The starting design was a nanobody set against the helices of a HEAT repeat domain-containing protein from Planctomycetales, with its CDR3 loop making most of the contacts.

Target: MPTLDEIKDTLWLYSTHQQNPSQVDEAHAALNGFGDLVIDGLIWGLQHSNIDLKLLALQLLQENFDDAKRALPAVRALITDDEDRLVRVTAINTLNVMGDSSCDLIPLLSPRLESDDDFERFLAAANLWRSSRSEDAYVVLRRESAQEGSPLAVMADDFLKNS

Starting nanobody: QVQLQESGGGLVQAGGSLRLSCAASGTTLILDRMGWYRQAPGKERELVAGILSSGVTRYADSVKSRFTISRDNAKNTVYLQMNSLKPEDTAVYYCAAVLLRYLPSEYWGQGTQVTVSS

This is the structural model for those sequences.
Amino acid sequence: MPTLDEIKDTLWLYSTHQQNPSQVDEAHAALNGFGDLVIDGLIWGLQHSNIDLKLLALQLLQENFDDAKRALPAVRALITDDEDRLVRVTAINTLNVMGDSSCDLIPLLSPRLESDDDFERFLAAANLWRSSRSEDAYVVLRRESAQEGSPLAVMADDFLKNS
Amino acid sequence: QVQLQESGGGLVQAGGSLRLSCAASGTTLILDRMGWYRQAPGKERELVAGILSSGVTRYADSVKSRFTISRDNAKNTVYLQMNSLKPEDTAVYYCAAVLLRYLPSEYWGQGTQVTVSS
Repeated sequence: MPTLDEIKDTLWLYSTHQQNPSQVDEAHAALNGFGDLVIDGLIWGLQHSNIDLKLLALQLLQENFDDAKRALPAVRALITDDEDRLVRVTAINTLNVMGDSSCDLIPLLSPRLESDDDFERFLAAANLWRSSRSEDAYVVLRRESAQEGSPLAVMADDFLKNS
Repeated sequence: QVQLQESGGGLVQAGGSLRLSCAASGTTLILDRMGWYRQAPGKERELVAGILSSGVTRYADSVKSRFTISRDNAKNTVYLQMNSLKPEDTAVYYCAAVLLRYLPSEYWGQGTQVTVSS
């Protein structure tokens, strides 16, 4: 019978390997038989101080787990100035993948529009444009789409045209 | 973990053609965006062409109609067909890709030299 401690042990096991897509797939497969407690374990990982556990939990939440939206408050809590940059960027991306519409994200994400990190800025802008048509998000996306040197320019342009 | 390897660069006379290829390894995921950039000595790196996994493309104005970008999603490989080459196309050409799934990341190749002689 799966237990919360077994889920935590599994998260530790896969968090100590190099982070890459195949490692996340293996972790997902290992958790597939653990039922309802998986989300409890992922929330524990999101709330842990270890950056690799946070990142693994965020990546796993991009998979299709039953009841995954229960973790949304814990994901949102990672989007703060004090948090590790990669954790914060991955949390914003995880919100986008999960389709968070359960609260007003403007206060949470608008500060991220000023980020020096291109992914953080783009992902926050994409969310706010889709969810609320934020004018500040539009300006960010238009600016990104006009930057010929940006790898994100074509994505920003496509997003504006198709959302 | 994801690695990009360019090929197909070289020396060509003005008016000629080259075809660049870039293969991604180290992932089974389809990259969300692949593309080509170039950097001439003393200049900033600039976009040449980009292509999304959906097939949507974008070209720099200076290469529009002369260059064609395409991709093979099954091979995670992007191609750049460069026709009617000019001396101002001389640069190091870099393959670049974006993967959003899991950890949002960008990847860059080591570059391949293209030299167009007059």

Numbering runs sequentially along each chain, with no antibody scheme. All structures and verdicts on binding here came from computation, and none from experiment.

In CDR3, V98 and L100 lay against the target's F119 and M155, and P104 sat among its V89, N93, F119 and L123. Y102 reached the target's D25, Q62 and E63, while R101 formed a salt bridge with that same E63. From CDR1, L29 touched target P21, and R33 lay over the target's P151, V154 and M155, with CDR2 nearby. Each variant was built on the best design so far, the parent.

V98->Y was predicted to be very harmful. Valine had packed against the target's F119, P151, L152 and M155, whereas tyrosine kept only F119 and P151. The binder's Y37 also lost its hydrogen bond to the backbone of target S150. The ring was probably too bulky to settle into this hydrophobic patch.

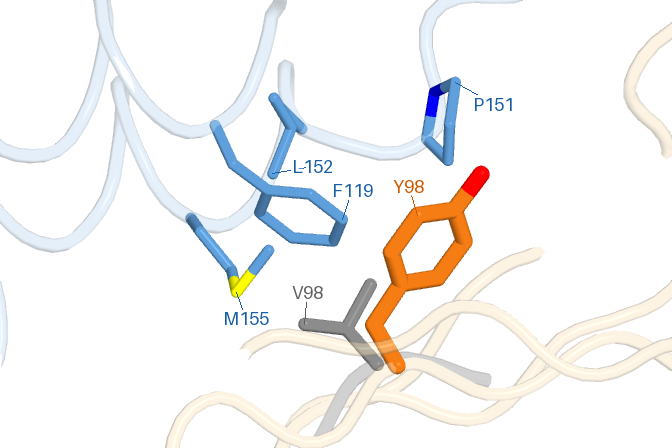
V98->Y is shown with the old side chain in gray, the new one in orange, and target F119, P151, L152 and M155 in blue. Here and below, any dashes link polar atoms that lie close in one sampled model; the discussion ignores those that don't recur across predictions.

P104->S was far inferior by the score. Serine retained target F119 but gave up V89, N93 and L123, and the binder's V98 and L103 lost contacts too. Proline offers a nonpolar ring and restrains the backbone, so the mutation may have cost both packing and loop shape.

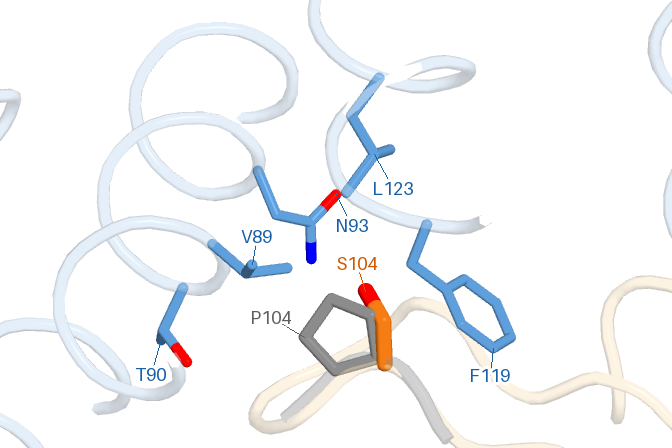
P104->S is shown beside target V89, N93, F119 and L123.

L29->Y + V98->I was more likely to bind, by the model, and became the parent. Y29 kept leucine's contact with target P21 and added a hydrogen bond to D25. I98 touched the same target residues as valine, perhaps filling the space better with its extra carbon. Since the mutations arrived together, neither could be credited alone.

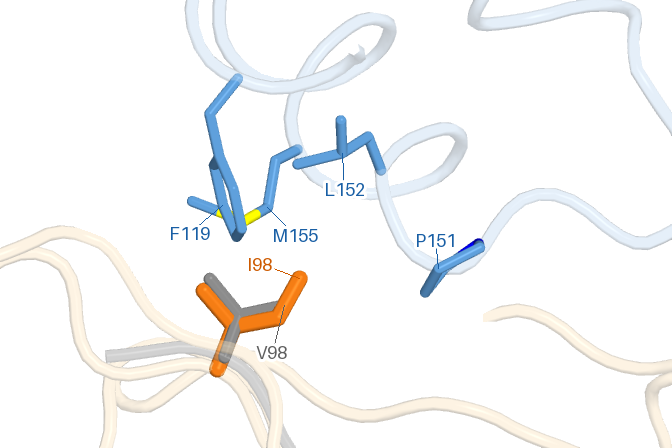
The V98->I mutation is shown against target F119, P151, L152 and M155.

Y29->F was predicted to be harmless but brought no gain, so tyrosine stayed. Without the hydroxyl, the hydrogen bond to target D25 disappeared, along with any steady contact from this position. That bond apparently mattered little.

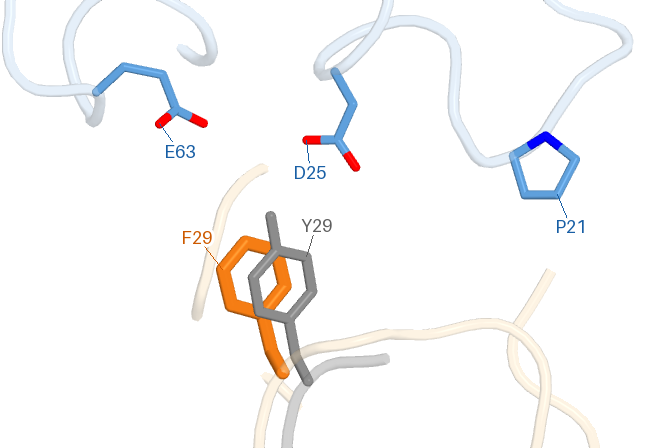
Y29->F is shown near target P21, D25 and E63.

Y102->W was inferior to the parent by the score. Tryptophan still packed on the target's P21, V24 and Q59 and kept the backbone hydrogen bond to Q62, but it lost tyrosine's bonds to D25, E63 and N93. Tyrosine seemed better suited to this site, where its ring could pack while its hydroxyl reached acidic side chains.

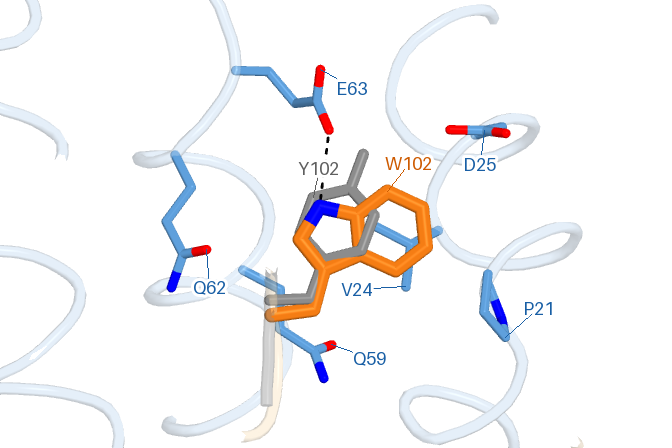
Y102->W is shown among target P21, V24, D25, Q59, Q62 and E63.

P104->N left the design much less likely to bind, by the model. No reliable pose emerged, so there were no new contacts to interpret. As with serine, a polar residue had replaced the rigid ring beside target V89, F119 and L123, which suggested that proline's shape and nonpolar surface were important.

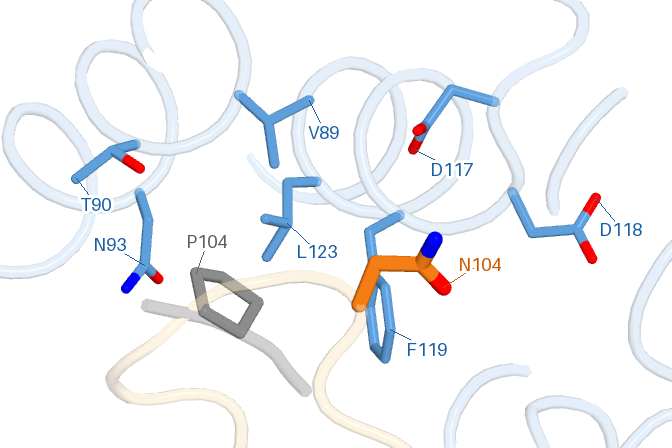
P104->N is laid onto the parent's pose, near target V89, N93, F119 and L123.

R33->Y was predicted to be helpful and was carried forward. In the parent, arginine had packed on target P151 and M155 and hydrogen-bonded to the P151 backbone. Tyrosine gave up that bond but covered V154 as well, and the binder's W108 came into contact with P151. An uncharged side chain plausibly suited this nonpolar surface better than a long, charged one.

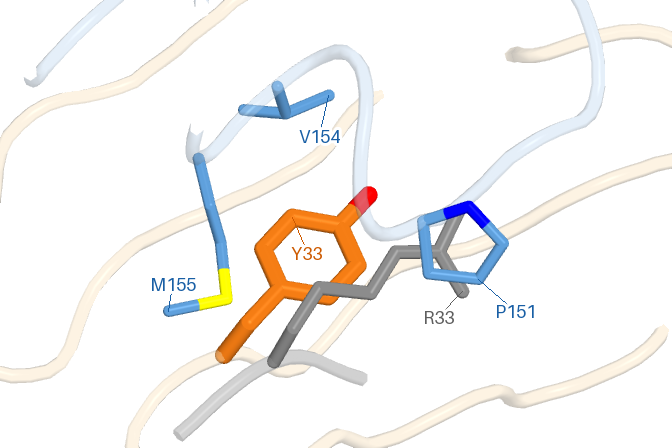
R33->Y is shown over target P151, V154 and M155.

Y33->Q was level with the new parent by the score and was not kept. Glutamine packed on target V154 and traded the ring's other contacts for hydrogen bonds to the backbone of P151 and M155. An aromatic ring was therefore not required here.

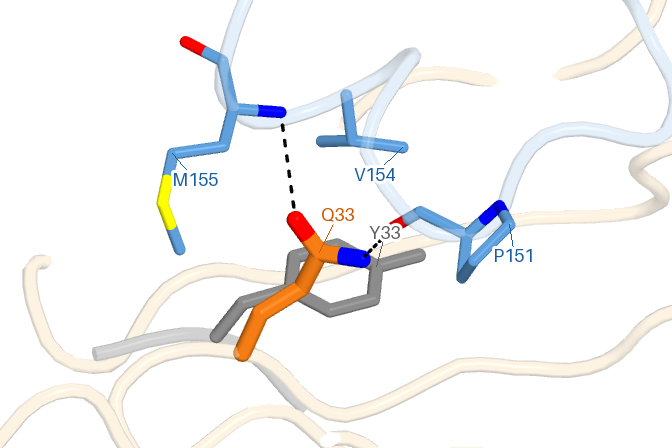
Y33->Q is shown beside target P151, V154 and M155.

I98->W + L103->M was predicted to be strongly harmful. W98 touched the same target residues as isoleucine, but the binder's Y33 lost target M155 and its E106 lost P151. M103 kept target Q59, left T90 and reached Q18, Q19, L55 and L86. Crowding at position 98 would fit the earlier tyrosine result, although the methionine could have contributed.

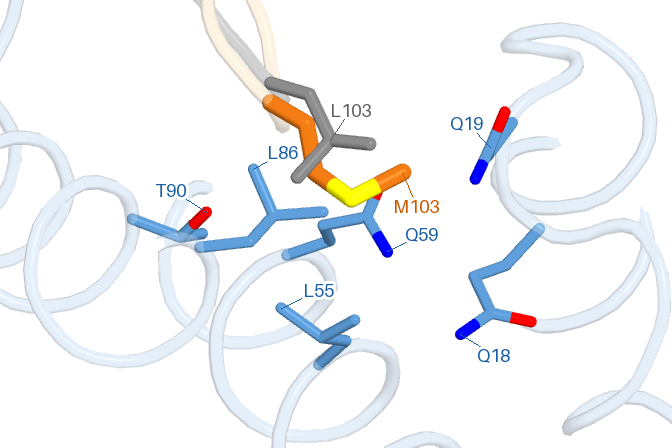
The L103->M mutation is shown among target Q18, Q19, L55, Q59, L86 and T90.

Y29->W was about as likely to bind as the parent, by the model, and was set aside. Tryptophan, which has a donor in its ring nitrogen, preserved the hydrogen bond to target D25. Unlike position 102, this site appeared to accept the larger ring.

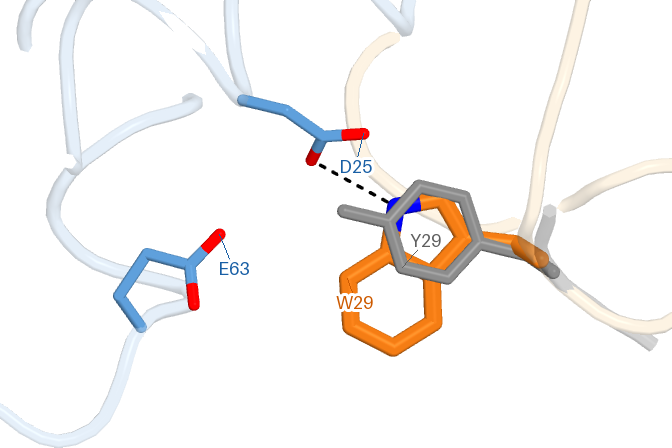
Y29->W is shown near target D25 and E63.

T28->F + Y33->F made no real difference by the score. Position 28 only grazed target D25 with either side chain. F33 covered target P151, V154 and M155 as tyrosine had, so the main packing was preserved, and the parent stood.

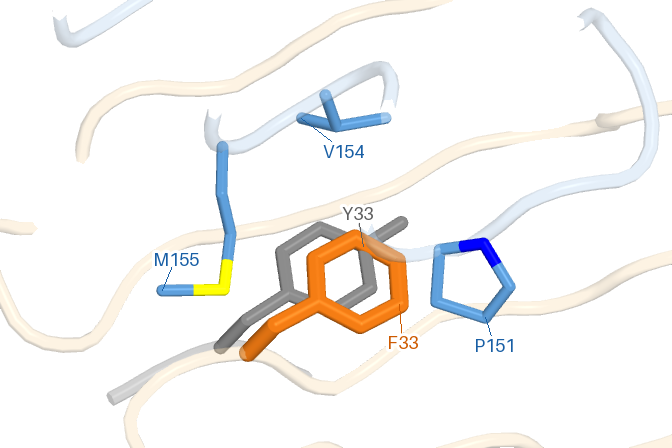
The Y33->F mutation is shown over target P151, V154 and M155.

T28->N + R58->K was predicted to be harmless, with no benefit to carry forward. N28 made no lasting contact. In CDR2, K58 kept arginine's packing on target V154 and added a salt bridge to D157. Exposed charge pairs often yield little because water competes for both partners, which may have applied here.

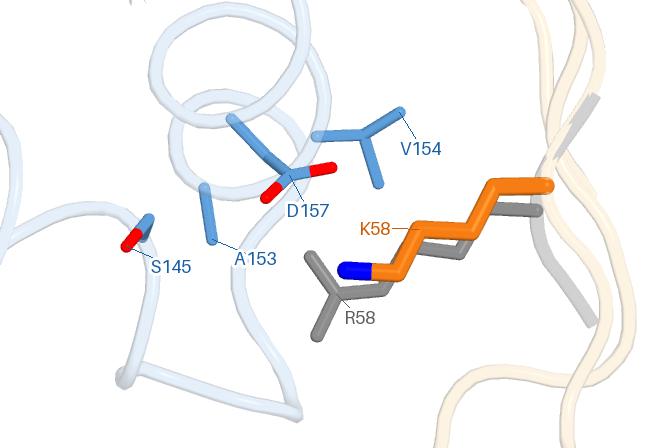
The R58->K mutation is shown near target S145, A153, V154 and D157.

S105->N was neither superior nor inferior by the score, and serine stayed. Both small polar side chains merely brushed target F119. Although it was next to P104, this position seemed to contribute little.

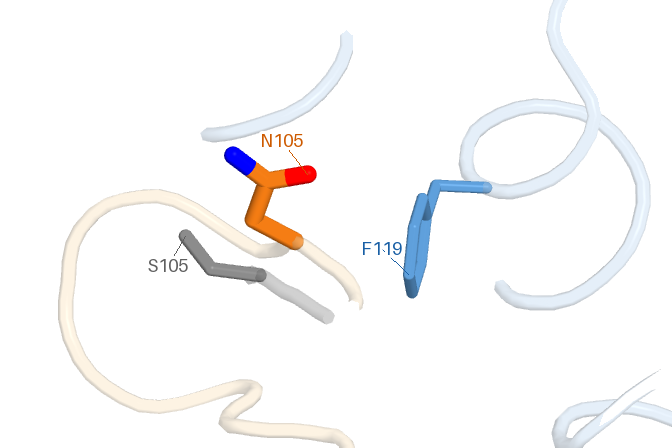
S105->N is shown beside target F119.

T28->R + R58->Y left the design no more likely to bind, by the model, and no less. R28 found no stable partner. Y58 kept target V154, packed on D157 and D158, and hydrogen-bonded to D157 and the D158 backbone. The contacts did not explain why these additions brought no gain, and the parent was retained.

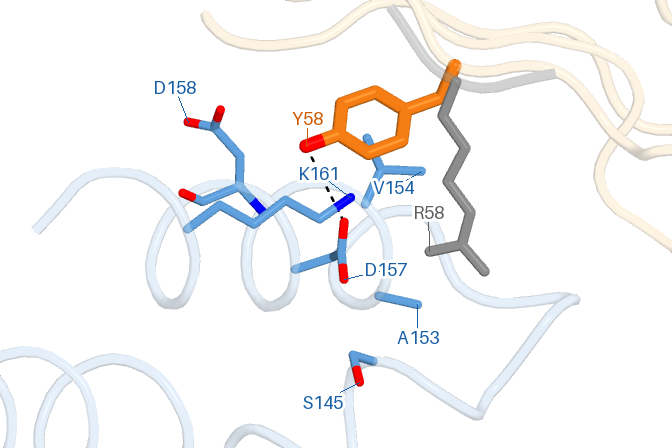
The R58->Y mutation is shown near target V154, D157, D158 and K161.

Y33->F on its own was predicted to be harmless and did not displace the parent. Phenylalanine reproduced the packing on target P151, V154 and M155, and the binder's Y37 regained its bond to the backbone of target S150. The hydroxyl at position 33 appeared dispensable.

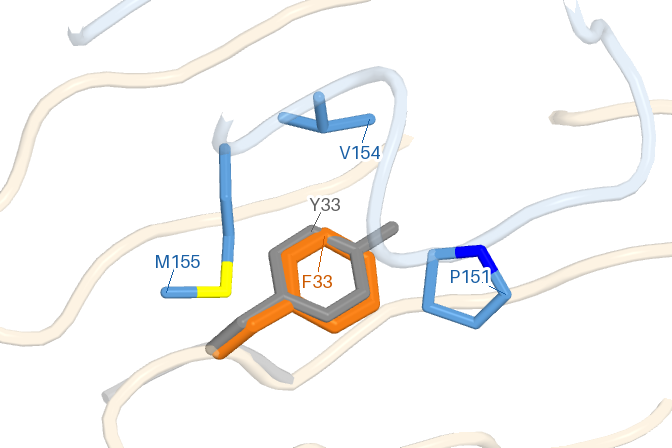
Y33->F is shown against target P151, V154 and M155.

Y29->T + I98->W was markedly inferior by the score. T29 lost the bond to target D25, though the same loss had been tolerated with phenylalanine. W98 kept isoleucine's partners, but once again the binder's Y33 lost target M155 and its E106 lost P151. Tryptophan was the likelier cause, perhaps by displacing its neighbors, although it was never tested alone.

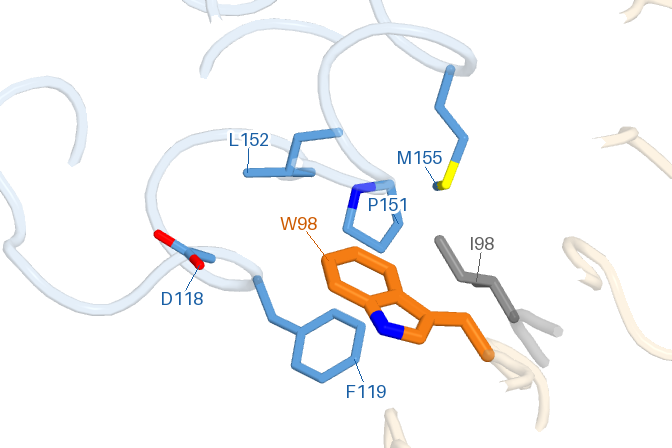
The I98->W mutation is shown among target D118, F119, P151, L152 and M155.

Y33->V matched the parent by the score and was not adopted. Valine kept target V154 and M155 but no longer reached P151. Since tyrosine, glutamine, phenylalanine and valine all fared alike, the earlier gain may have come mainly from removing arginine.

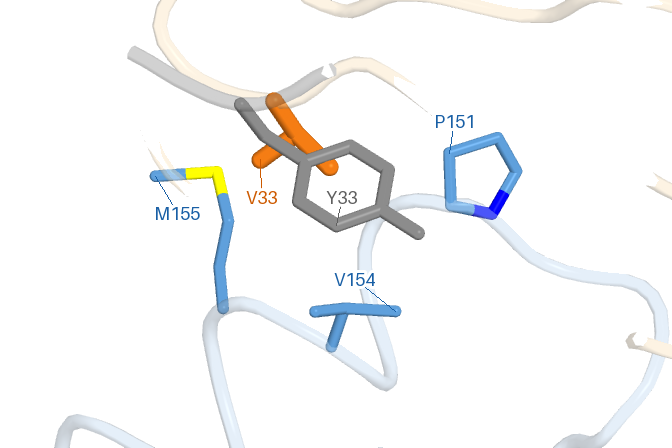
Y33->V is shown beside target P151, V154 and M155.

The best design overall carried L29->Y + R33->Y + V98->I. It was more likely to bind than the starting nanobody, by the model, and its interface was predicted with confidence.

Final nanobody: QVQLQESGGGLVQAGGSLRLSCAASGTTYILDYMGWYRQAPGKERELVAGILSSGVTRYADSVKSRFTISRDNAKNTVYLQMNSLKPEDTAVYYCAAILLRYLPSEYWGQGTQVTVSS

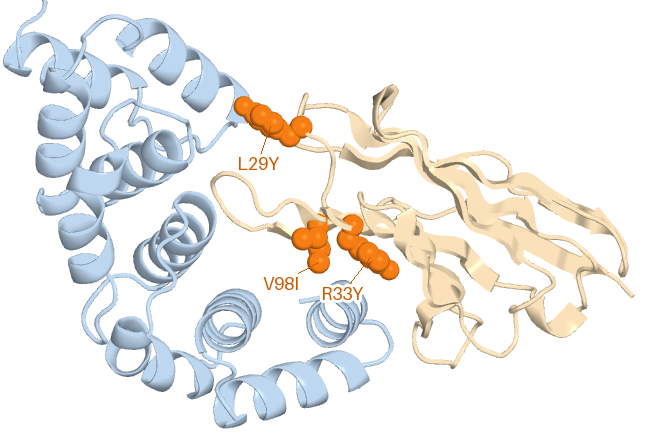
The final complex is shown with the target in pale blue, the binder in pale orange, and the side chains that differ from the start as orange spheres.

For this target, the predictions favored an interface carried by CDR3. They called for a compact, branched hydrophobic residue such as isoleucine at binder position 98, against target F119, P151, L152 and M155. They preferred proline at 104, against target V89, F119 and L123, and tyrosine at 102, within reach of target D25 and E63. The binder's L100 and R101 also held contacts, but were never varied.

Outside CDR3, the predictions favored an uncharged residue at binder position 33 and accepted any of the aromatics tried at 29. The mutations at 28, 58 and 105 offered no predicted gain, even when they added polar contacts. The choices to avoid, by the model, were large rings at 98, polar replacements for P104, tryptophan at 102 and a return to arginine at 33.